A phenylalanine on a β-strand marks the site on this target, a DUF6916 family protein from an uncultured Litoreibacter species. The starting design, an 88-residue minibinder, lays its first helix against that ring.

Target sequence: MFDFEPDHFEQIIGQQVLVSDGQNQLTLIVEDVKIRDKGPATSSLGAPATPSGFRQSFSVGLRGPVDPILPDRVCQMELPRFGVHELFISPYSADDAGTYYEIVFA

Starting binder: MRAEEKLRRQVRRLAGILLNNRESFGGMSEREVEELLEELYEIVKRRMEEEGMSAEEAINLLIILFAERIGARIAVVVDGDYIYIVRQ

This is the structural model for those sequences.
Amino acid sequence: MFDFEPDHFEQIIGQQVLVSDGQNQLTLIVEDVKIRDKGPATSSLGAPATPSGFRQSFSVGLRGPVDPILPDRVCQMELPRFGVHELFISPYSADDAGTYYEIVFA
Amino acid sequence: MRAEEKLRRQVRRLAGILLNNRESFGGMSEREVEELLEELYEIVKRRMEEEGMSAEEAINLLIILFAERIGARIAVVVDGDYIYIVRQ
Repeated sequence: MFDFEPDHFEQIIGQQVLVSDGQNQLTLIVEDVKIRDKGPATSSLGAPATPSGFRQSFSVGLRGPVDPILPDRVCQMELPRFGVHELFISPYSADDAGTYYEIVFA
Repeated sequence: MRAEEKLRRQVRRLAGILLNNRESFGGMSEREVEELLEELYEIVKRRMEEEGMSAEEAINLLIILFAERIGARIAVVVDGDYIYIVRQ
């Protein structure tokens, strides 16, 4: 599997990704990349900040049409510059402008 | 968003972690991931309902159970609407 980093997706923000789940084929737009803040991250319920050596996790936000909605599953995704990959993608929100998806990397 | 919906979103995020990082997590199949996470979801949902847990408390329990099942060392980080697992 290609070892994705946040900057790979940052390079294609605003660009189209072709996504297929075997029955549907959609074009999604890459909207943002959210990177976990490495600073102290404490909450009333959380653990102390992670020691050095942990991988930086990130997520990629994408927008698609209102319909159809891709199911949360592994899909074939054709990424500009990076070719075709199988990635787990899931919808998490929707409005009258579209359906929003995320891909989570740890 | 309702607590159950927040919990289900975090289940999907854990699925993505396993399936997008298969080399790091023992190469589980999509079916194996679905079965594991549905089991954990049902355990946490039942306890959330029986004990009146907040969504945040339920999500923390989900992540602890997940880490135990996959044998990962884990730090839980809360960042707005996102909770990430950072493996060692």

All structures and binding outcomes here come from computation, and none has been measured.

The first mutant, Arg9Lys/Arg13Phe, alters two arginines in binder helix 1. Both form salt bridges with target Glu102, and they lie against target Tyr92 and Val104, respectively. Against the starting design, it loses on predicted affinity. No reliable pose emerges, perhaps because phenylalanine cannot pair with the carboxylate and lysine only partly imitates arginine.

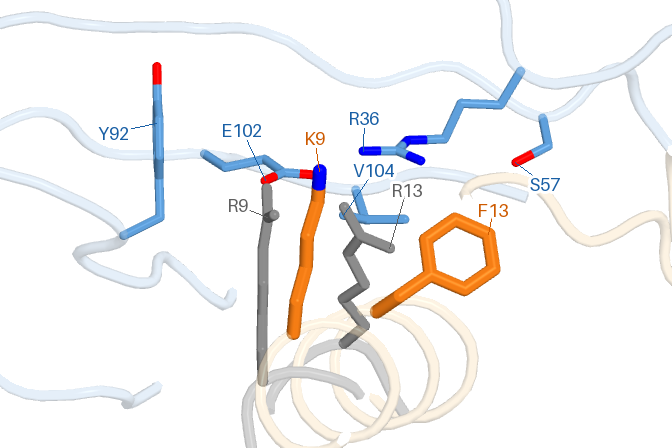
Arg9Lys/Arg13Phe near target Tyr92, Glu102 and Val104, with old side chains gray, new ones orange and target residues blue. The close-ups each come from a single predicted structure, whose polar contacts are dashed; the text goes by what most predictions agree on, which may be fewer bonds.

Leu19Ile/Glu56His/Val86Thr changes a leucine resting on target Val74 and Phe88, a glutamate without a steady partner, and a valine touching target Phe54. With these mutations in the sequence, affinity is predicted to be much lower. The binder cannot be placed with confidence. A β-branched helix residue or a polar group beside Phe54 could be responsible.

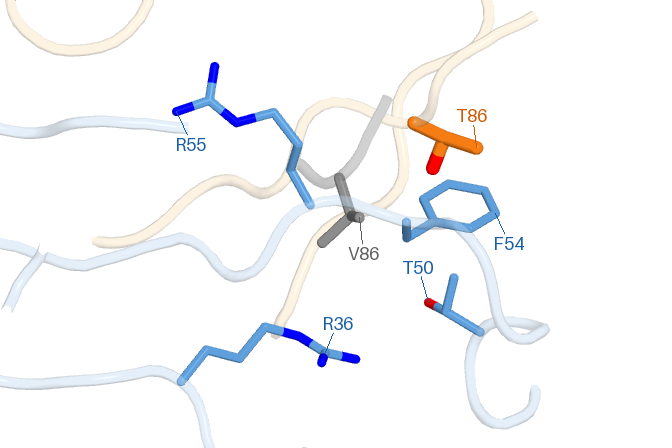
Val86Thr near target Phe54 and Arg55, overlaid on the earlier pose.

Arg9Tyr/Leu19Phe/Glu30Val replaces the binder's contacts with target Glu102 and Phe88 at positions 9 and 19, along with a helix 2 glutamate that hydrogen-bonds to the backbone of target Val74. If tested, it is expected to come out far behind the current lead. Its pose is uncertain, plausibly because neither tyrosine nor valine can reproduce the polar link it replaces.

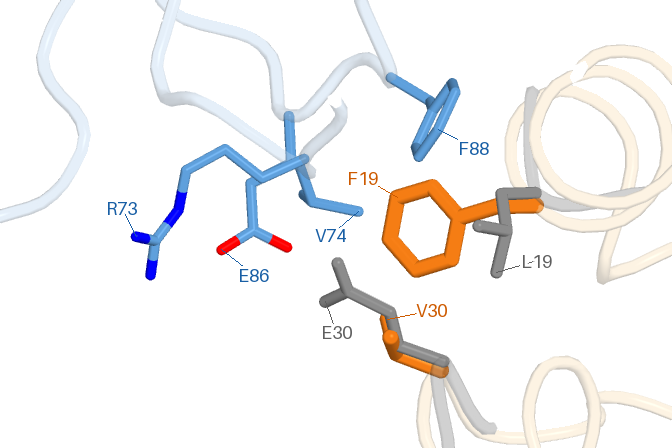
Leu19Phe/Glu30Val beside target Val74 and Phe88.

In Ile17Lys/Arg87Asn, the original isoleucine touches target Val104 and Ala106, and the arginine sits near the like charge of target Arg55. The mutant roughly ties with the current lead on predicted affinity and is not kept. Binder Lys17 retains both contacts and hydrogen-bonds to target Ser57, while Asn87 has no steady partner. The pose shifts, shedding packing on target Lys34, Arg36 and Glu102, which may cancel any gain.

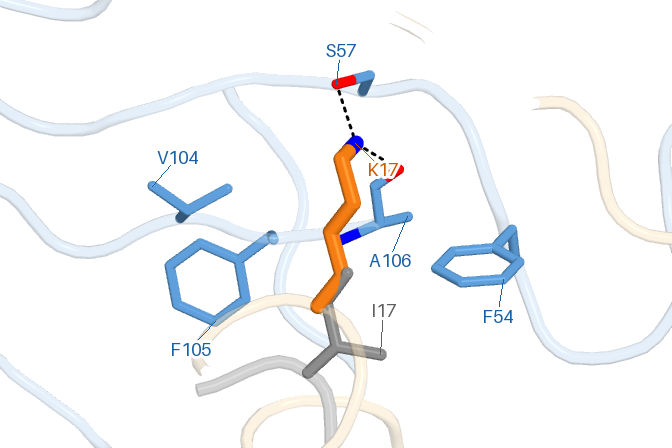
Ile17Lys among target Ser57, Val104 and Ala106.

Arg12Lys/Glu56Phe/Val77Leu affects an arginine against target Asp72 and Ser90, the unengaged Glu56, and a valine on target Ala41. Once these are in place, computed affinity is much lower. No dependable complex forms to explain why, although lysine may lack the broad guanidinium surface that position 12 uses.

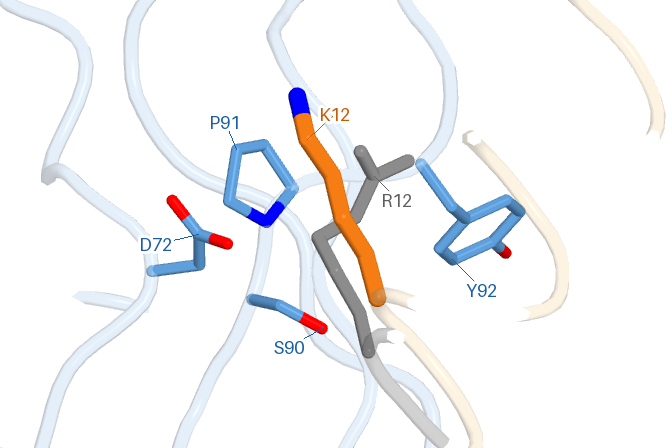
Arg12Lys near target Asp72 and Ser90, overlaid on the earlier pose.

Arg13Asp/Arg87Tyr exchanges one arginine paired with target Glu102 and another close to target Arg55. This mutant is predicted to finish far behind the current lead. Its placement is unresolved, but aspartate facing Glu102 would probably turn attraction into repulsion.

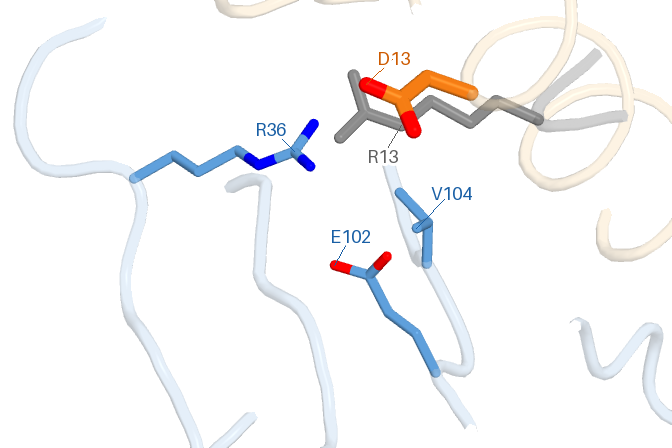
Arg13Asp beside target Arg36, Glu102 and Val104.

Gly16Trp/Glu23Phe/Val78Thr changes a glycine that grazes target Phe88 and Val104, a loop glutamate brushing target Met1, and a valine with no stable contact. Against the current lead, it loses heavily on modelled affinity. No clear pose is found. Glycine probably lets helix 1 approach the target strands too closely to accommodate an indole ring.

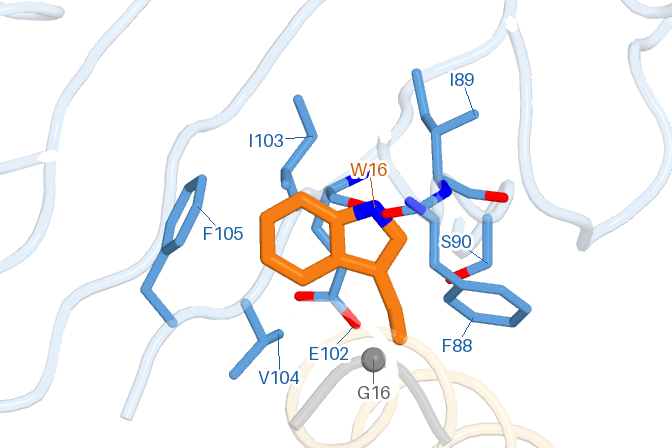
Gly16Trp near target Phe88 and Val104, overlaid on the earlier pose.

In Glu30Ala/Asn60Glu/Val76Leu, only the original Glu30 has a steady partner, target Val74. With this set in the sequence, predicted affinity is lower. None of the new residues engages the target, and a shifted pose takes binder Tyr82 off target Lys34 and binder Tyr84 off target Ser57. The missing hydrogen bond to the Val74 backbone is a likely contributor.

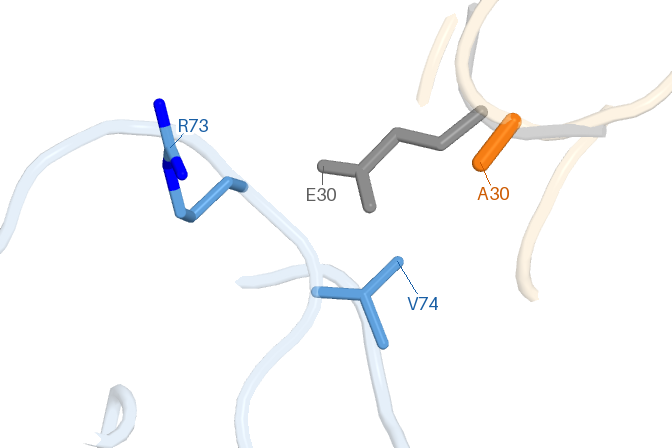
Glu30Ala beside target Arg73 and Val74.

Glu56Phe/Tyr82Gln/Val86Ala combines the unengaged glutamate with two strand residues that rest on target Lys34 and Phe54, respectively. In a test, it would be expected to trail the current lead by a wide margin. The binding mode is undefined, and trimming nonpolar surface from the binder strand may be the cause.

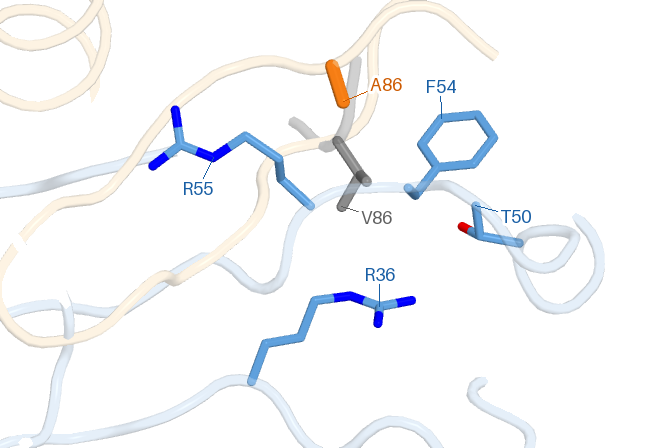
Val86Ala near target Phe54 and Arg55, overlaid on the earlier pose.

Arg9Leu/Leu19Ile revisits the arginine on target Tyr92 and Glu102 and the leucine on target Val74 and Phe88. It loses badly to the current lead on predicted affinity, without a trustworthy pose. Leucine cannot form the salt bridge, and isoleucine may fit the hydrophobic patch poorly, but the effects cannot be separated.

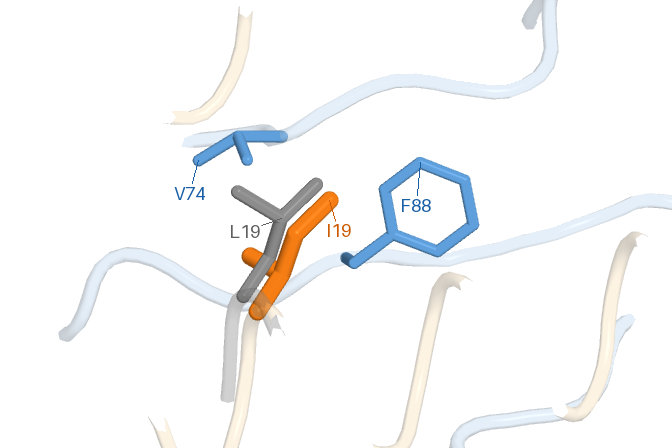
Leu19Ile beside target Val74 and Phe88.

Arg9Asn/Arg13Met/Gly16Asn replaces both partners of target Glu102 and the glycine over target Phe88 and Val104. Once these are introduced, modelled affinity falls steeply. The binder finds no settled position, consistent with lost charge pairing, crowding at position 16, or both.

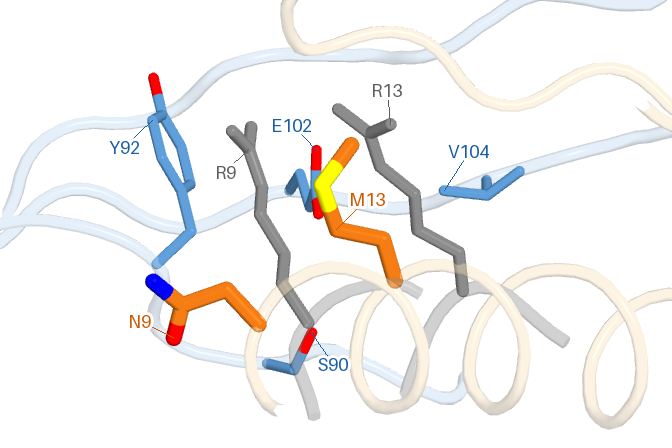
Arg9Asn/Arg13Met near target Tyr92 and Glu102, overlaid on the earlier pose.

Asn21Arg changes a single loop residue that hydrogen-bonds to target Arg55. It is predicted to come out ahead, and it becomes the current lead. The arginine forms a salt bridge with target Asp3, hydrogen-bonds to the backbones of target Phe4 and Ala106, and lies against target Arg55 and Phe105. Its reach and extra hydrogen-bond donors apparently outweigh both the nearby positive charge and the packing lost on target Arg36, Ser57 and Val104 as the pose shifts.

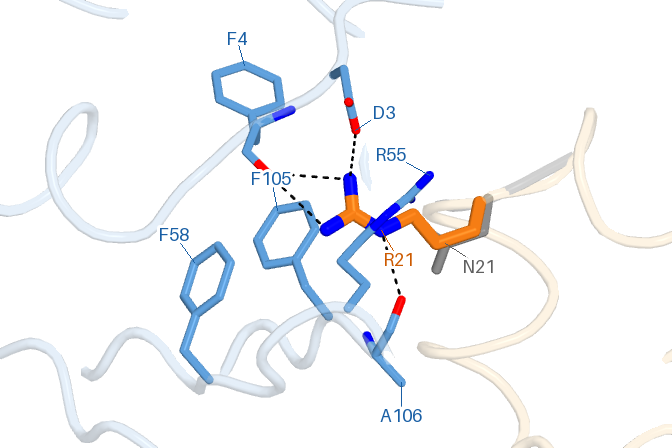
Asn21Arg among target Asp3, Phe4, Arg55, Phe105 and Ala106.

Arg13Phe/Leu19Thr/Glu23Leu alters a partner of target Glu102, the leucine on target Val74 and Phe88, and a glutamate now hydrogen-bonded to the backbone of target Met1. Against the current lead, it loses by a large margin on computed affinity. No convincing pose remains, possibly because two polar links go while a hydrophobic contact turns polar.

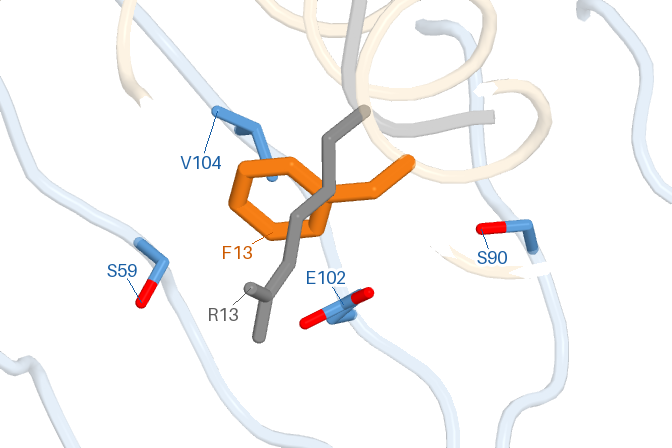
Arg13Phe near target Glu102 and Val104, overlaid on the earlier pose.

In Ser24Asp/Arg73Asn/Tyr82Phe, the serine only skims target Arg55, and binder Arg73 and Tyr82 have no steady contacts in the current lead. With these mutations present, predicted affinity is higher, and all three are carried forward. Binder Asp24 forms a salt bridge with target Arg55, Phe82 settles on target Lys34 and Arg36, and Asn73 stays free. The pose shifts, pairing binder Asp79 with target Arg36, while binder Arg21 trades target Asp3 for the backbone of target Gln56. Better charge matching and packing may both contribute.

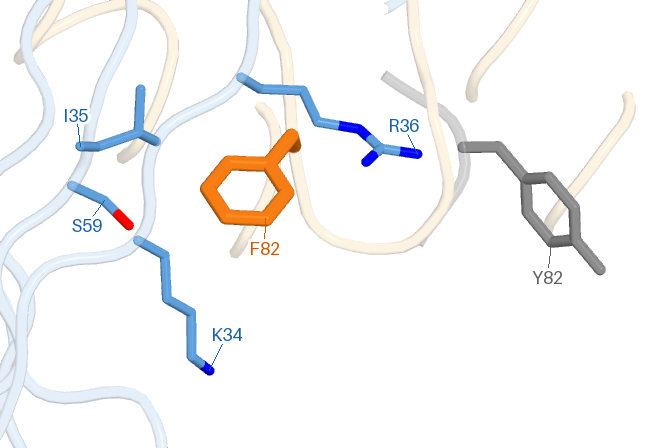
Tyr82Phe near target Lys34, Ile35 and Arg36, with the old binder overlaid on the new pose.

Gly16Ile/Val86Trp enlarges the glycine beside target Phe88 and Val104 and a valine that now lacks a steady contact. If tested, it is expected to fall far behind the current lead. The complex is poorly defined. As with tryptophan and asparagine, a side chain at position 16 may push the helix away.

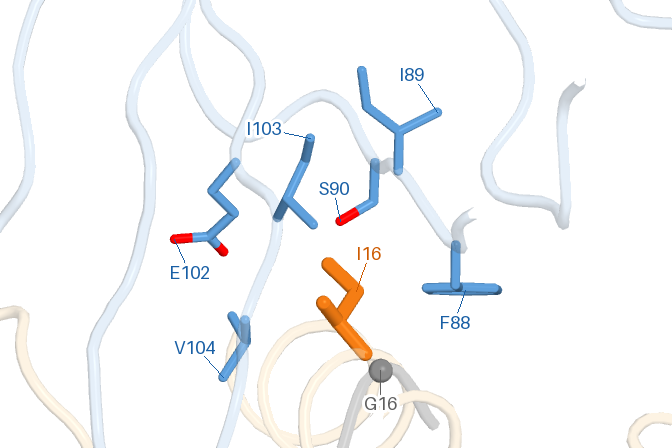
Gly16Ile near target Phe88 and Val104, overlaid on the earlier pose.

Arg13Lys/Gly16Met changes that same glycine and the arginine on target Glu102 and Val104. The mutant loses heavily to the current lead on predicted affinity. It has no reliable pose despite keeping the positive charge, which suggests crowding by methionine, a need for arginine's geometry, or both.

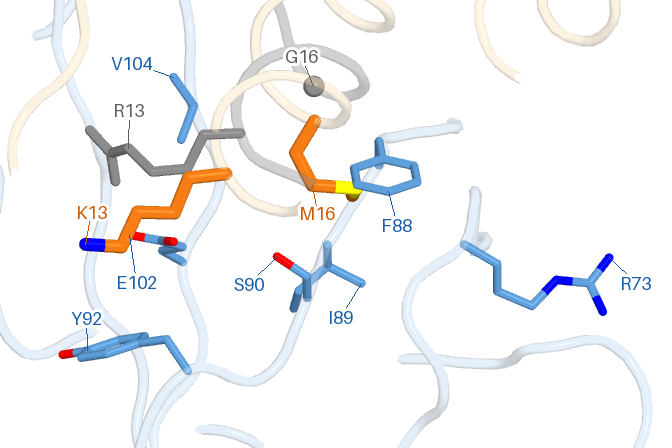
Arg13Lys/Gly16Met near target Phe88, Glu102 and Val104, overlaid on the earlier pose.

Glu30Asp shortens by one methylene the side chain that hydrogen-bonds to the backbone of target Val74. Once it is in the sequence, predicted affinity is much lower. Aspartate hardly reaches Val74, and the pose shifts, separating binder Asp24 from target Arg55. New contacts, including a salt bridge from binder Arg8 to target Asp72, do not compensate. The position seems to need both length and a hydrogen-bond acceptor, a combination that alanine and valine also lack.

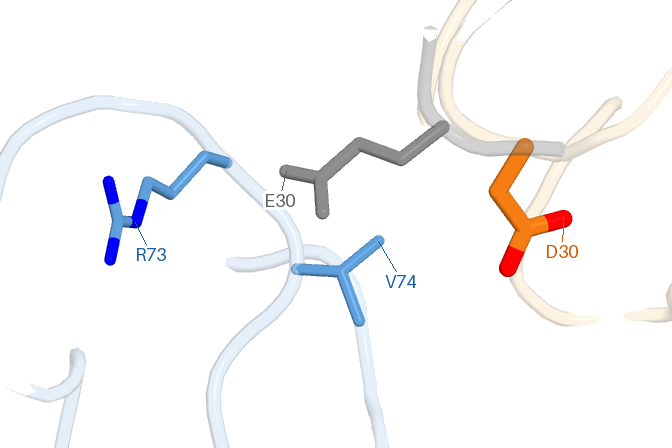
Glu30Asp beside target Arg73 and Val74.

Glu34Met/Ala72Glu changes a helix 2 residue and a loop residue, neither in steady contact with the target. The mutant is expected to come out ahead of the current lead, and both mutations are kept. Binder Met34 reaches target Phe88, while Glu72 remains unengaged. Elsewhere, binder Glu30 gains packing on target Arg73, and binder Arg87 meets target Arg55 and the backbone of target Ala106. Covering more of the aromatic ring with a flexible, nonpolar side chain is the likeliest benefit.

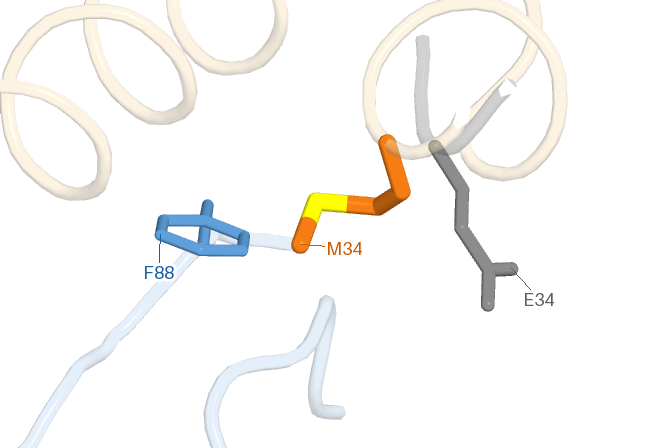
Glu34Met beside target Phe88.

Arg21Asn/Val78Arg/Phe82Tyr changes an unengaged valine and restores two starting residues. In the current lead, Arg21 contacts target Arg55, Gln56, Phe105 and Ala106, and Phe82 lies across target Lys34, Ile35 and Arg36. The mutant loses by a wide margin on predicted affinity. In a shifted pose, binder Asn21 hydrogen-bonds to Arg55 and touches Ala106 but lacks the backbone bonds, Tyr82 only brushes Lys34, and Arg78 finds no partner. Both reversions probably contribute.

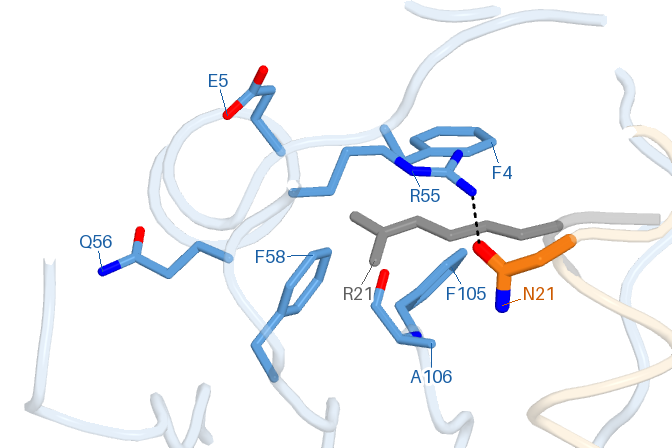
Arg21Asn among target Arg55, Gln56, Phe105 and Ala106.

The best design overall carries Asn21Arg/Ser24Asp/Glu34Met/Ala72Glu/Arg73Asn/Tyr82Phe. Its interface is modelled with confidence, and its predicted binding is far better than that of the starting design.

Final binder: MRAEEKLRRQVRRLAGILLNRREDFGGMSEREVMELLEELYEIVKRRMEEEGMSAEEAINLLIILFAERIGENIAVVVDGDFIYIVRQ

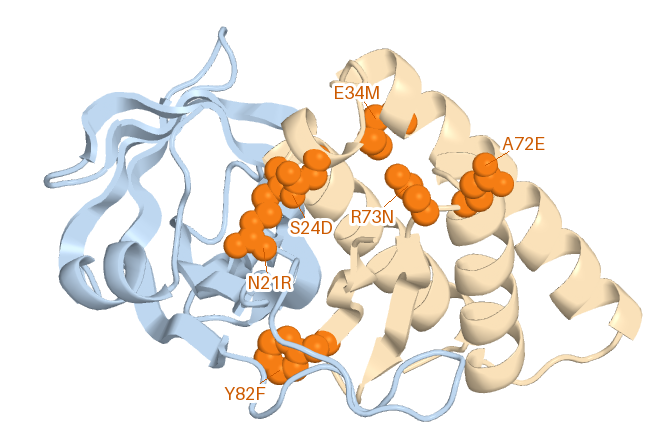
The final complex, with the target pale blue, the binder pale orange and side chains that differ from the start as orange spheres.

The predictions favor a binder that surrounds target Phe88 with nonpolar side chains, here Ala15, Leu19 and Met34, and presents Arg9 and Arg13 to target Glu102 and Arg12 to target Asp72. They also favor side chains that hydrogen-bond to the target backbone: binder Asn20 to Phe88 and Val104, Arg21 to Gln56 and Ala106, and Glu30 to Val74. The target's basic residues are best met by binder Asp24 at Arg55, Asp79 at Arg36, and Phe82 along Lys34 to Arg36.

The predictions disfavor shortening binder Glu30, replacing the interface arginines of helix 1 or Leu19, and adding bulk at Gly16. Only the preferences for Arg21 and Glu30 rest on single mutations; the others are inferred from combined mutations and modelled contacts.